# Editing a minibinder against a DUF2591 protein

Our target was a DUF2591 domain-containing protein from Bacillales, or possibly one domain of it: MKTPNYHDFYPKELIAIGVDDLITLKESDTYNPYSPSTHWLIAVEGVQLPQPKIYYHWKVSVYPANSEGDFNWQKPYYCSAPMKLIDHAITLASSLAASSIKDELTSAALLEKIS

We began with this 77-residue minibinder: GLSIYFLDDDDVDEDDDDENGRFLLLVDIRPSSDGTHWNVNILAINKNSGEPLAATFTFKSRSIALRALNRVRVRVQ

At the site, the binder's second strand paired with a target strand at V44 and G46. Around that pairing, the target offered aromatic residues, including F9, Y56, W58 and W73, and a helix carrying I86 and D87. The structures and binding effects you'll hear about may be plausible, but all were computed and none measured.

A script chose the edits, which always name binder residues, and each round built on the running best.

## The paired strand and its neighbours

We started with R30H, on the second strand, where arginine only grazed the target's E13. The variant scored level with the running best and was set aside. Histidine found no lasting contact, so this position probably contributed little.

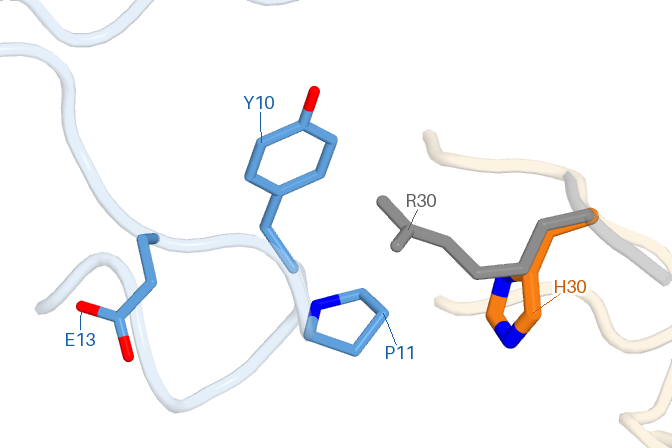
R30H near the target's Y10, P11 and E13, with the old side chain gray, the new one orange and target residues blue. These views use one predicted model apiece and draw its polar contacts as dashes; some don't hold up in repeat predictions, and the text doesn't count them.

Next came L25M. Leucine rested against the target's Y56 while its backbone hydrogen-bonded to G46. Again the result was about even, and leucine stayed. Methionine gave up the Y56 contact but kept the backbone bond, perhaps the more important of the two.

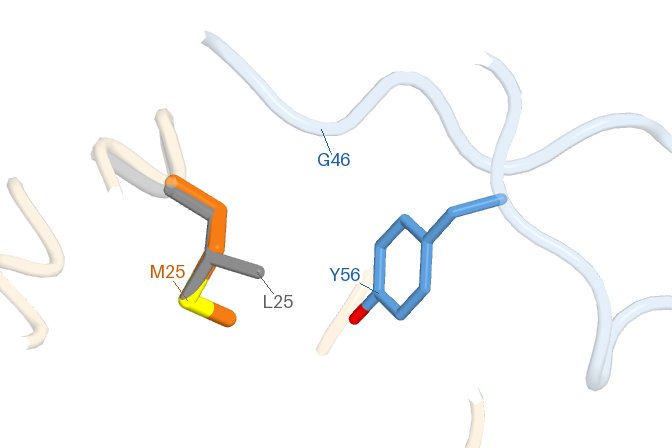
L25M beside the target's G46 and Y56.

Round three, L43K, replaced a third-strand leucine lying against the target's Y6 and F9. It scored far below the running best. Lysine reached both rings, but the binder shifted and its V72 lost a backbone bond to the target's Y56. Putting a charge against those rings was probably costly.

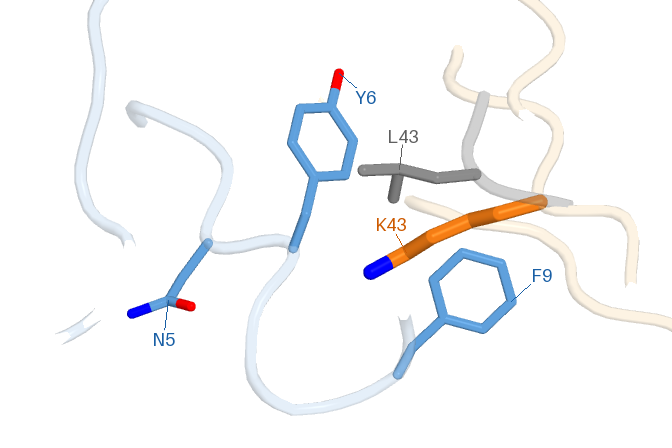
L43K with the target's N5, Y6 and F9.

## The second helix and the flanking strands

Round four combined I45R, R62K and V72A. On the target, I45 touched P4 and W73, R62 formed a salt bridge with D87, and V72 bonded to and leaned on Y56. Together they scored far below the running best. The new arginine hydrogen-bonded to the target's Y6 but left P4, lysine lost the bridge, and alanine scarcely reached Y56. Any of those losses might have mattered.

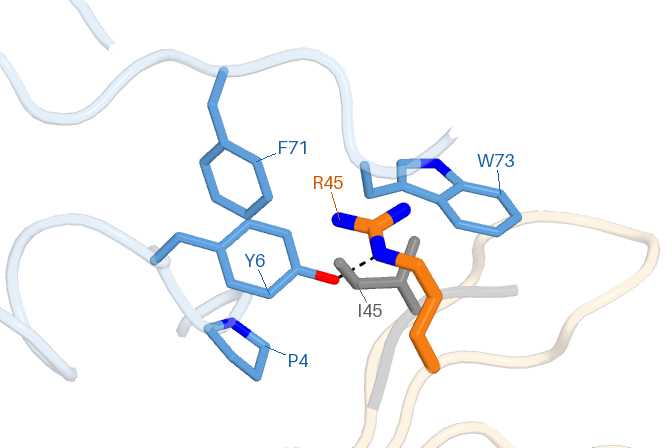
I45R among the target's P4, Y6, F71 and W73.

Then came L66I and L69N, at helix leucines that met the target's I86 and W58, respectively. This pair also fell far below the running best. No reliable binding arrangement emerged, so we had no contacts to read. Polar asparagine may have been a poor cover for tryptophan, though this round could not separate the edits.

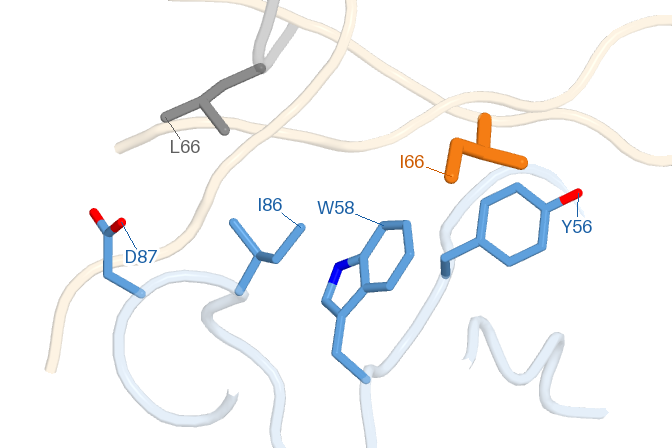
L66I, laid onto the earlier design's pose, near the target's Y56, W58, I86 and D87.

Round six tried L24Q, on the paired strand, where leucine lay against the target's E45 and W73. It scored above the running best and took its place. Glutamine still touched W73 and added a hydrogen bond to the target's Y63. An amide apparently suited this partly polar spot better than a hydrocarbon did.

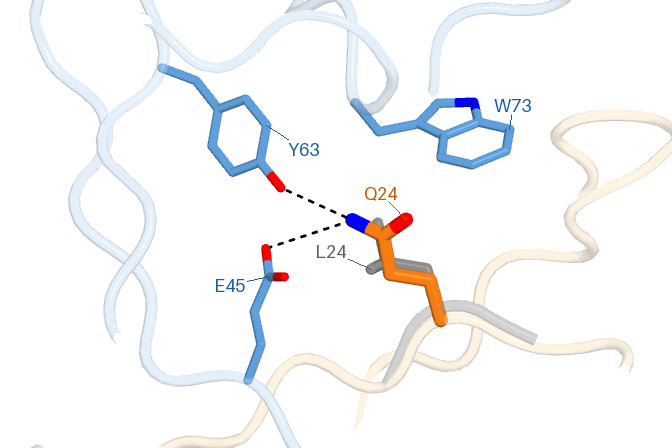
L24Q with the target's E45, Y63 and W73.

With Q24 in hand, we saw K47R and N70Q. The loop lysine rested on the target's W73, and the helix asparagine hydrogen-bonded to W58. The pair scored above the running best, and both were carried forward. Arginine only brushed the target's W73 and Q74, while the longer glutamine lay against Y56 and bonded to its backbone. The binder's I45 also reached the target's F71. Glutamine's reach is an appealing explanation, but neither edit was tested alone.

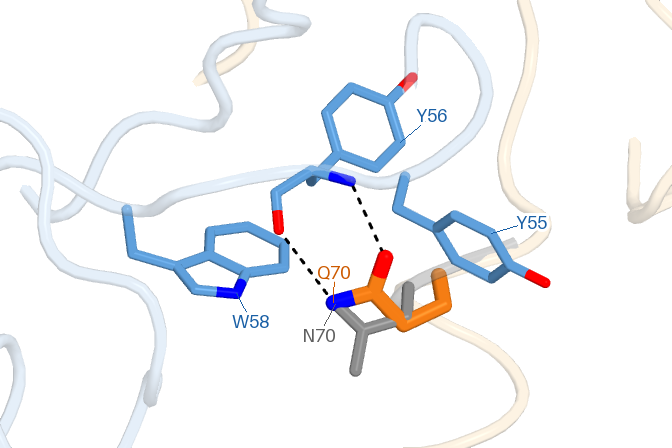
N70Q near the target's Y55, Y56 and W58.

## Across the sheet and helix

Round eight paired Q24K with L43E. By now Q24 hydrogen-bonded to the target's E45, Y63 and W73 backbone, and L43 touched F9. The variant scored far below the running best. That was despite a salt bridge from lysine to the target's E45 and a bond from glutamate to the N5 backbone. As in round three, a charge at 43 lay against the target's F9, making it the likelier culprit.

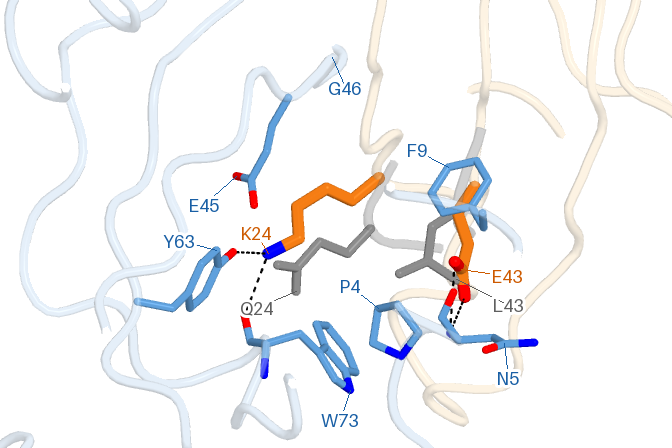
Q24K and L43E with the target's P4, F9, E45, Y63 and W73.

Round nine brought V12F, I29F and L66R. On the target, loop residue V12 met I54, strand residue I29 skimmed I90, and L66 touched I86. The trio scored below the running best. F29 reached the target's I86 and I90, and R66 bridged to D87, but F12 lost I54. Notice that added contacts did not guarantee better predicted binding.

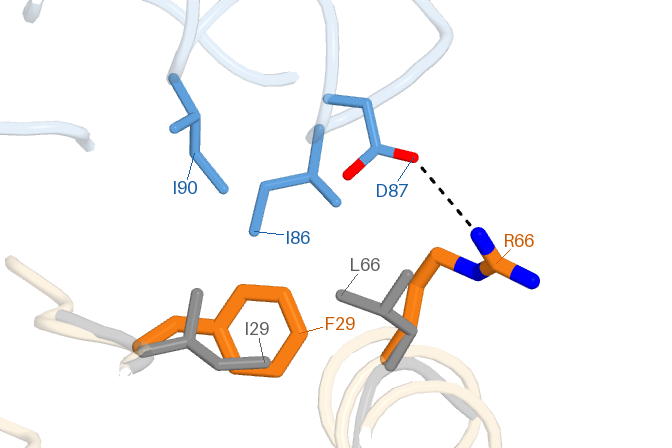
I29F and L66R facing the target's I86, D87 and I90.

V12W, N48I and L69W followed. Those positions had touched the target's I54, grazed W73 and covered W58, respectively. The result was far below the running best. Both tryptophans kept their partners and isoleucine had none, while the binder's I45 and Q70 stopped packing against the target's F71 and Y56. The bulky rings may have disturbed the fit nearby.

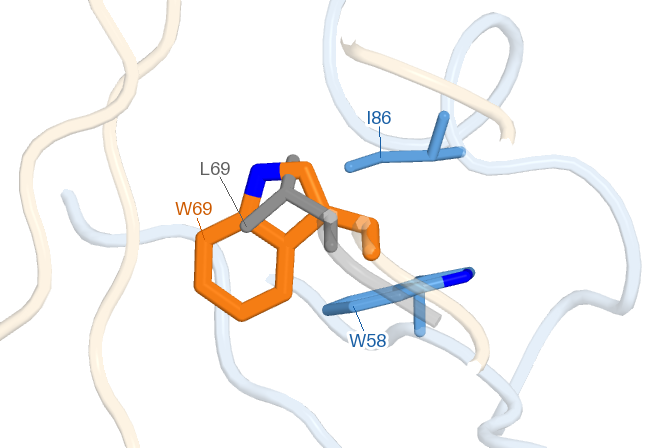
L69W beside the target's W58 and I86.

Round eleven combined three strand edits, L26M, D28S and A54L. On the target, L26 contacted A43, E45 and F71, D28 hydrogen-bonded to Y10, and A54 touched F9. This scored below the running best. Methionine added the target's Y63, serine traded Y10 for F9, and leucine kept F9. The binder's I45 and Q70 lost the same packing as in round ten, possibly contributing to the drop.

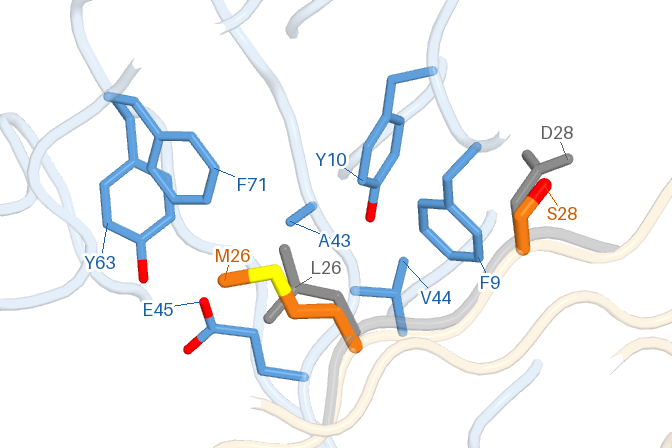
L26M and D28S near the target's F9, Y10, A43, E45, Y63 and F71.

Next were D13R, at a loop residue barely reaching the target's I54, and L26I, at the leucine over A43, E45 and F71. They scored about even with the running best and were not kept. Arginine had no stable partner, and isoleucine exchanged the target's F71 for F9. A similar hydrophobic side chain seemed acceptable at 26.

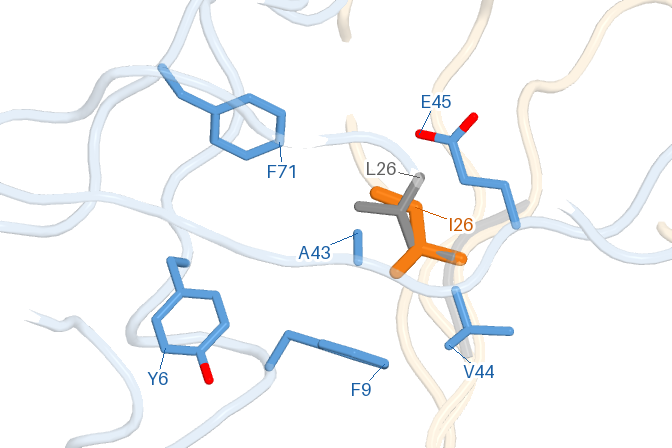
L26I with the target's F9, A43, E45 and F71.

Round thirteen joined D15E, L26K and I45V. D15 skimmed the target's K53 and I54, L26 sat as before, and I45 touched P4, F71 and W73. The variant scored below the running best. Glutamate made no lasting contact, and the binder shifted. Lysine bridged to the target's E45, but the binder's Q24 lost its bond there, and the shorter valine missed the target's F71 and W73. The new bridge may simply have displaced a useful interaction.

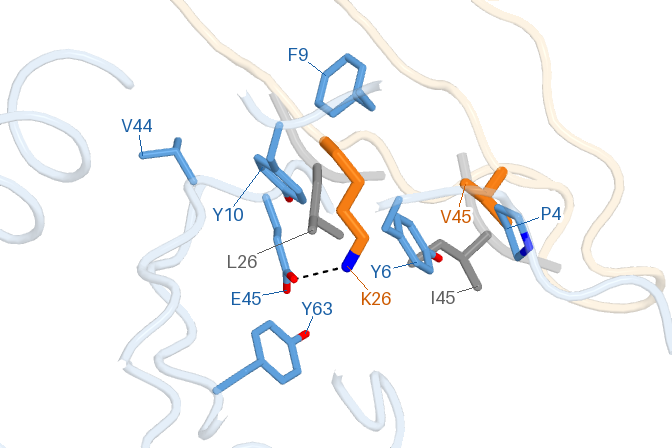
L26K and I45V near the target's P4, Y6, F9, E45 and Y63.

## Around the rim and back to the helix

E51R reversed a fourth-strand charge that had no regular target partner. It scored level with the running best and was left behind. Arginine only brushed the target's K2, probably too lightly to matter.

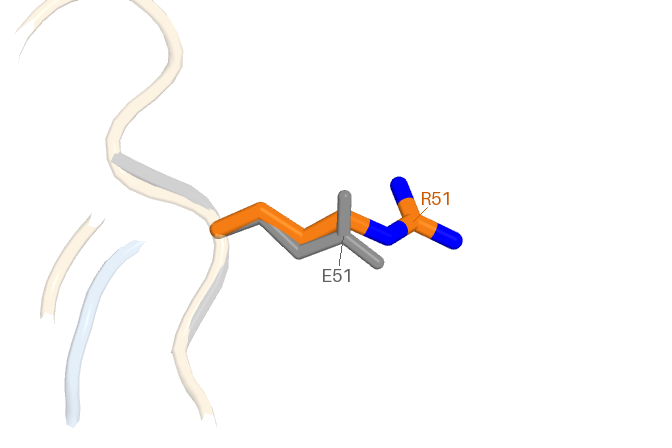
E51R, with no target residue close enough to draw.

Round fifteen tried D28A and L66I, where aspartate bonded to the target's Y10 and leucine touched I86. The outcome was essentially a tie, so the running best stood. Alanine met the target's F9, and isoleucine kept I86. The Y10 bond thus looked dispensable, and the tolerance of isoleucine pointed toward L69N as the trouble in round five.

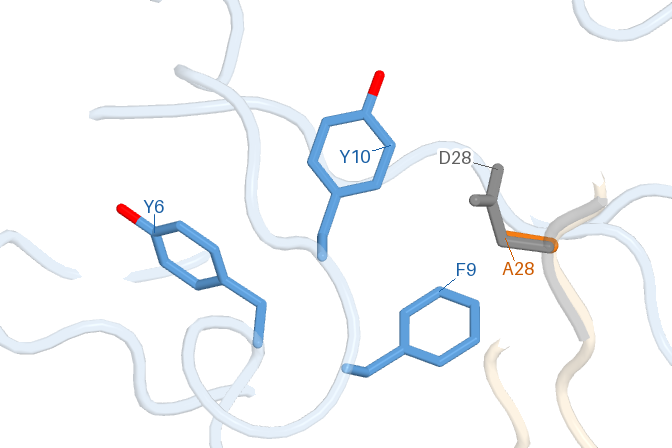
D28A near the target's Y6, F9 and Y10.

Then R73Y replaced a fifth-strand arginine that hydrogen-bonded to the backbone of the target's I54. It scored below the running best. Tyrosine leaned on I54 without that bond, and the binder's N20 and Q70 lost contacts with the target's Q48 and Y56. Packing apparently could not substitute for the hydrogen bond.

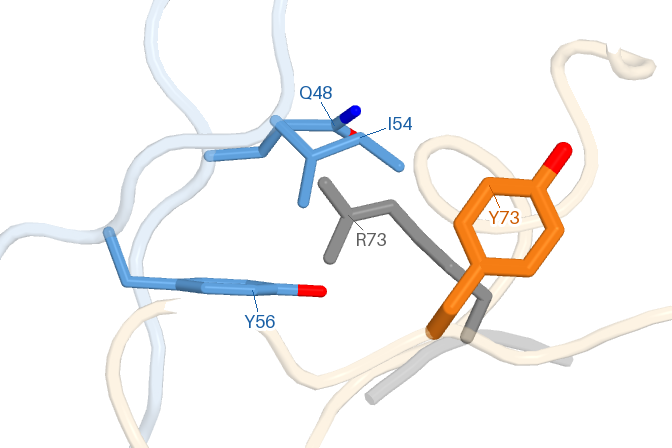
R73Y with the target's Q48, I54 and Y56.

Round seventeen combined I42M, at a strand residue grazing the target's F9, with R62K, at the bridge to D87. It scored far below the running best. Methionine still only grazed F9, lysine lost the bridge, and the binder's Q70 and V72 lost their bonds to the target's Y56. Lysine had failed to bridge in round four too, suggesting that arginine's reach and forked tip mattered, though R62K never came alone.

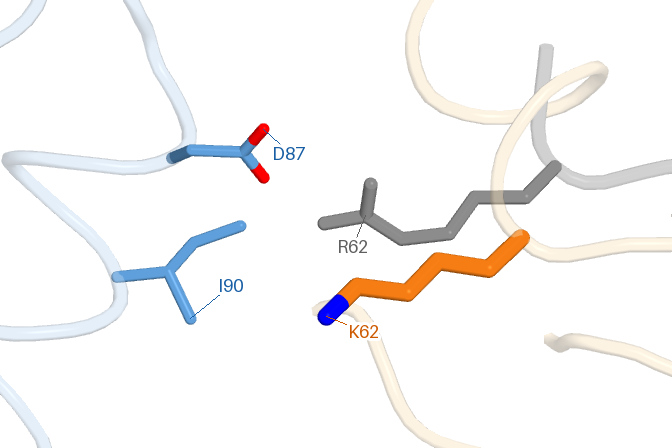
R62K facing the target's D87 and I90.

N46R and R73G came next. The strand asparagine lightly touched the target's W73, and R73 bonded to the I54 backbone. The pair scored below the running best. R46 remained marginal, glycine lost the bond, and the binder's N20 lost its hydrogen bonds to the target's Q48 and Y56. That echoed R73Y, again suggesting that arginine steadied this edge.

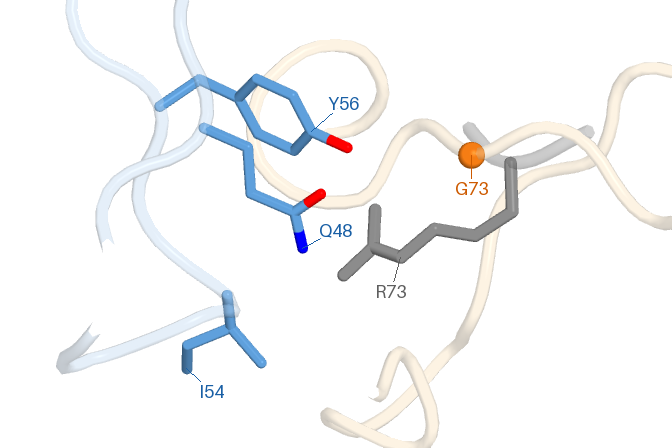
R73G near the target's Q48, I54 and Y56.

Round nineteen combined F6I on the first strand, D9E in a loop, and E51R. None of the old residues held a target contact. The variant scored above the running best, and all three edits were kept. The new residues held none either, so the contacts do not explain the gain. E51R alone had made little difference.

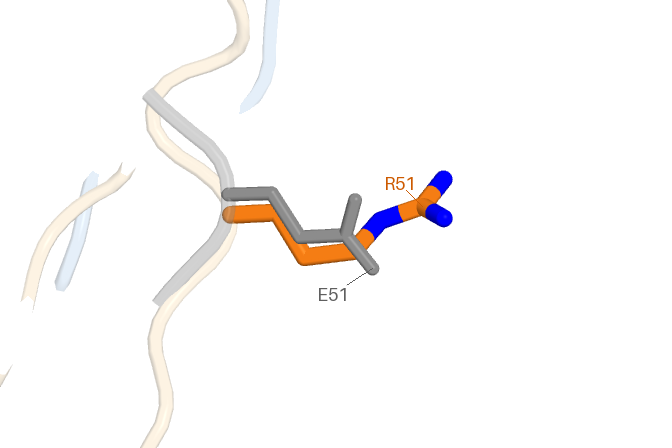
E51R, again with no target residue near enough to show.

## What this target wants

The best design overall carried F6I, D9E, L24Q, K47R, E51R and N70Q. It scored far above the start, with a confidently predicted interface: GLSIYILDEDDVDEDDDDENGRFQLLVDIRPSSDGTHWNVNILAINRNSGRPLAATFTFKSRSIALRALQRVRVRVQ

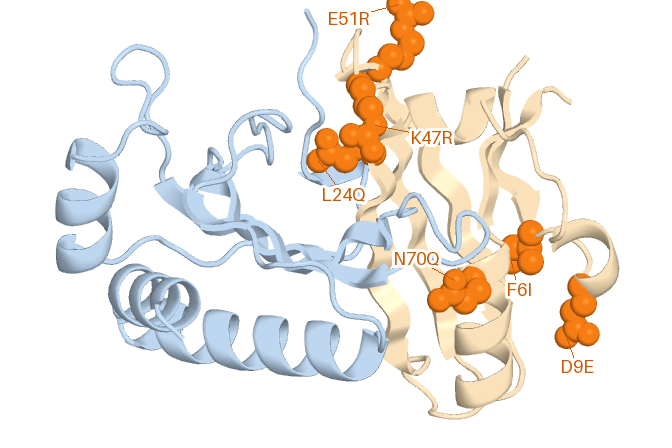
The final complex, with the target pale blue, the binder pale orange and the side chains changed from the start as orange spheres.

The predictions favor a strand whose backbone at binder positions 25 and 27 pairs with the target's G46 and V44. Around it they favor medium-sized hydrophobic side chains: L26 on the target's A43 and E45, L43 on F9, I45 on P4, F71 and W73, L66 on I86, and L69 on W58.

They also favor well-placed polar groups. Glutamine at 24 met the target's E45, Y63 and W73, and arginine at 73 reached the I54 backbone. With less certain individual credit, glutamine at 70 and the backbone at 72 held the target's Y56, and arginine at 62 paired with D87.

Above all, they argue against a charge at 43 and against replacing R73. From combined edits, they also caution against lysine at 62, asparagine or tryptophan at 69, bulky rings at 12, and trading existing contacts for a new salt bridge.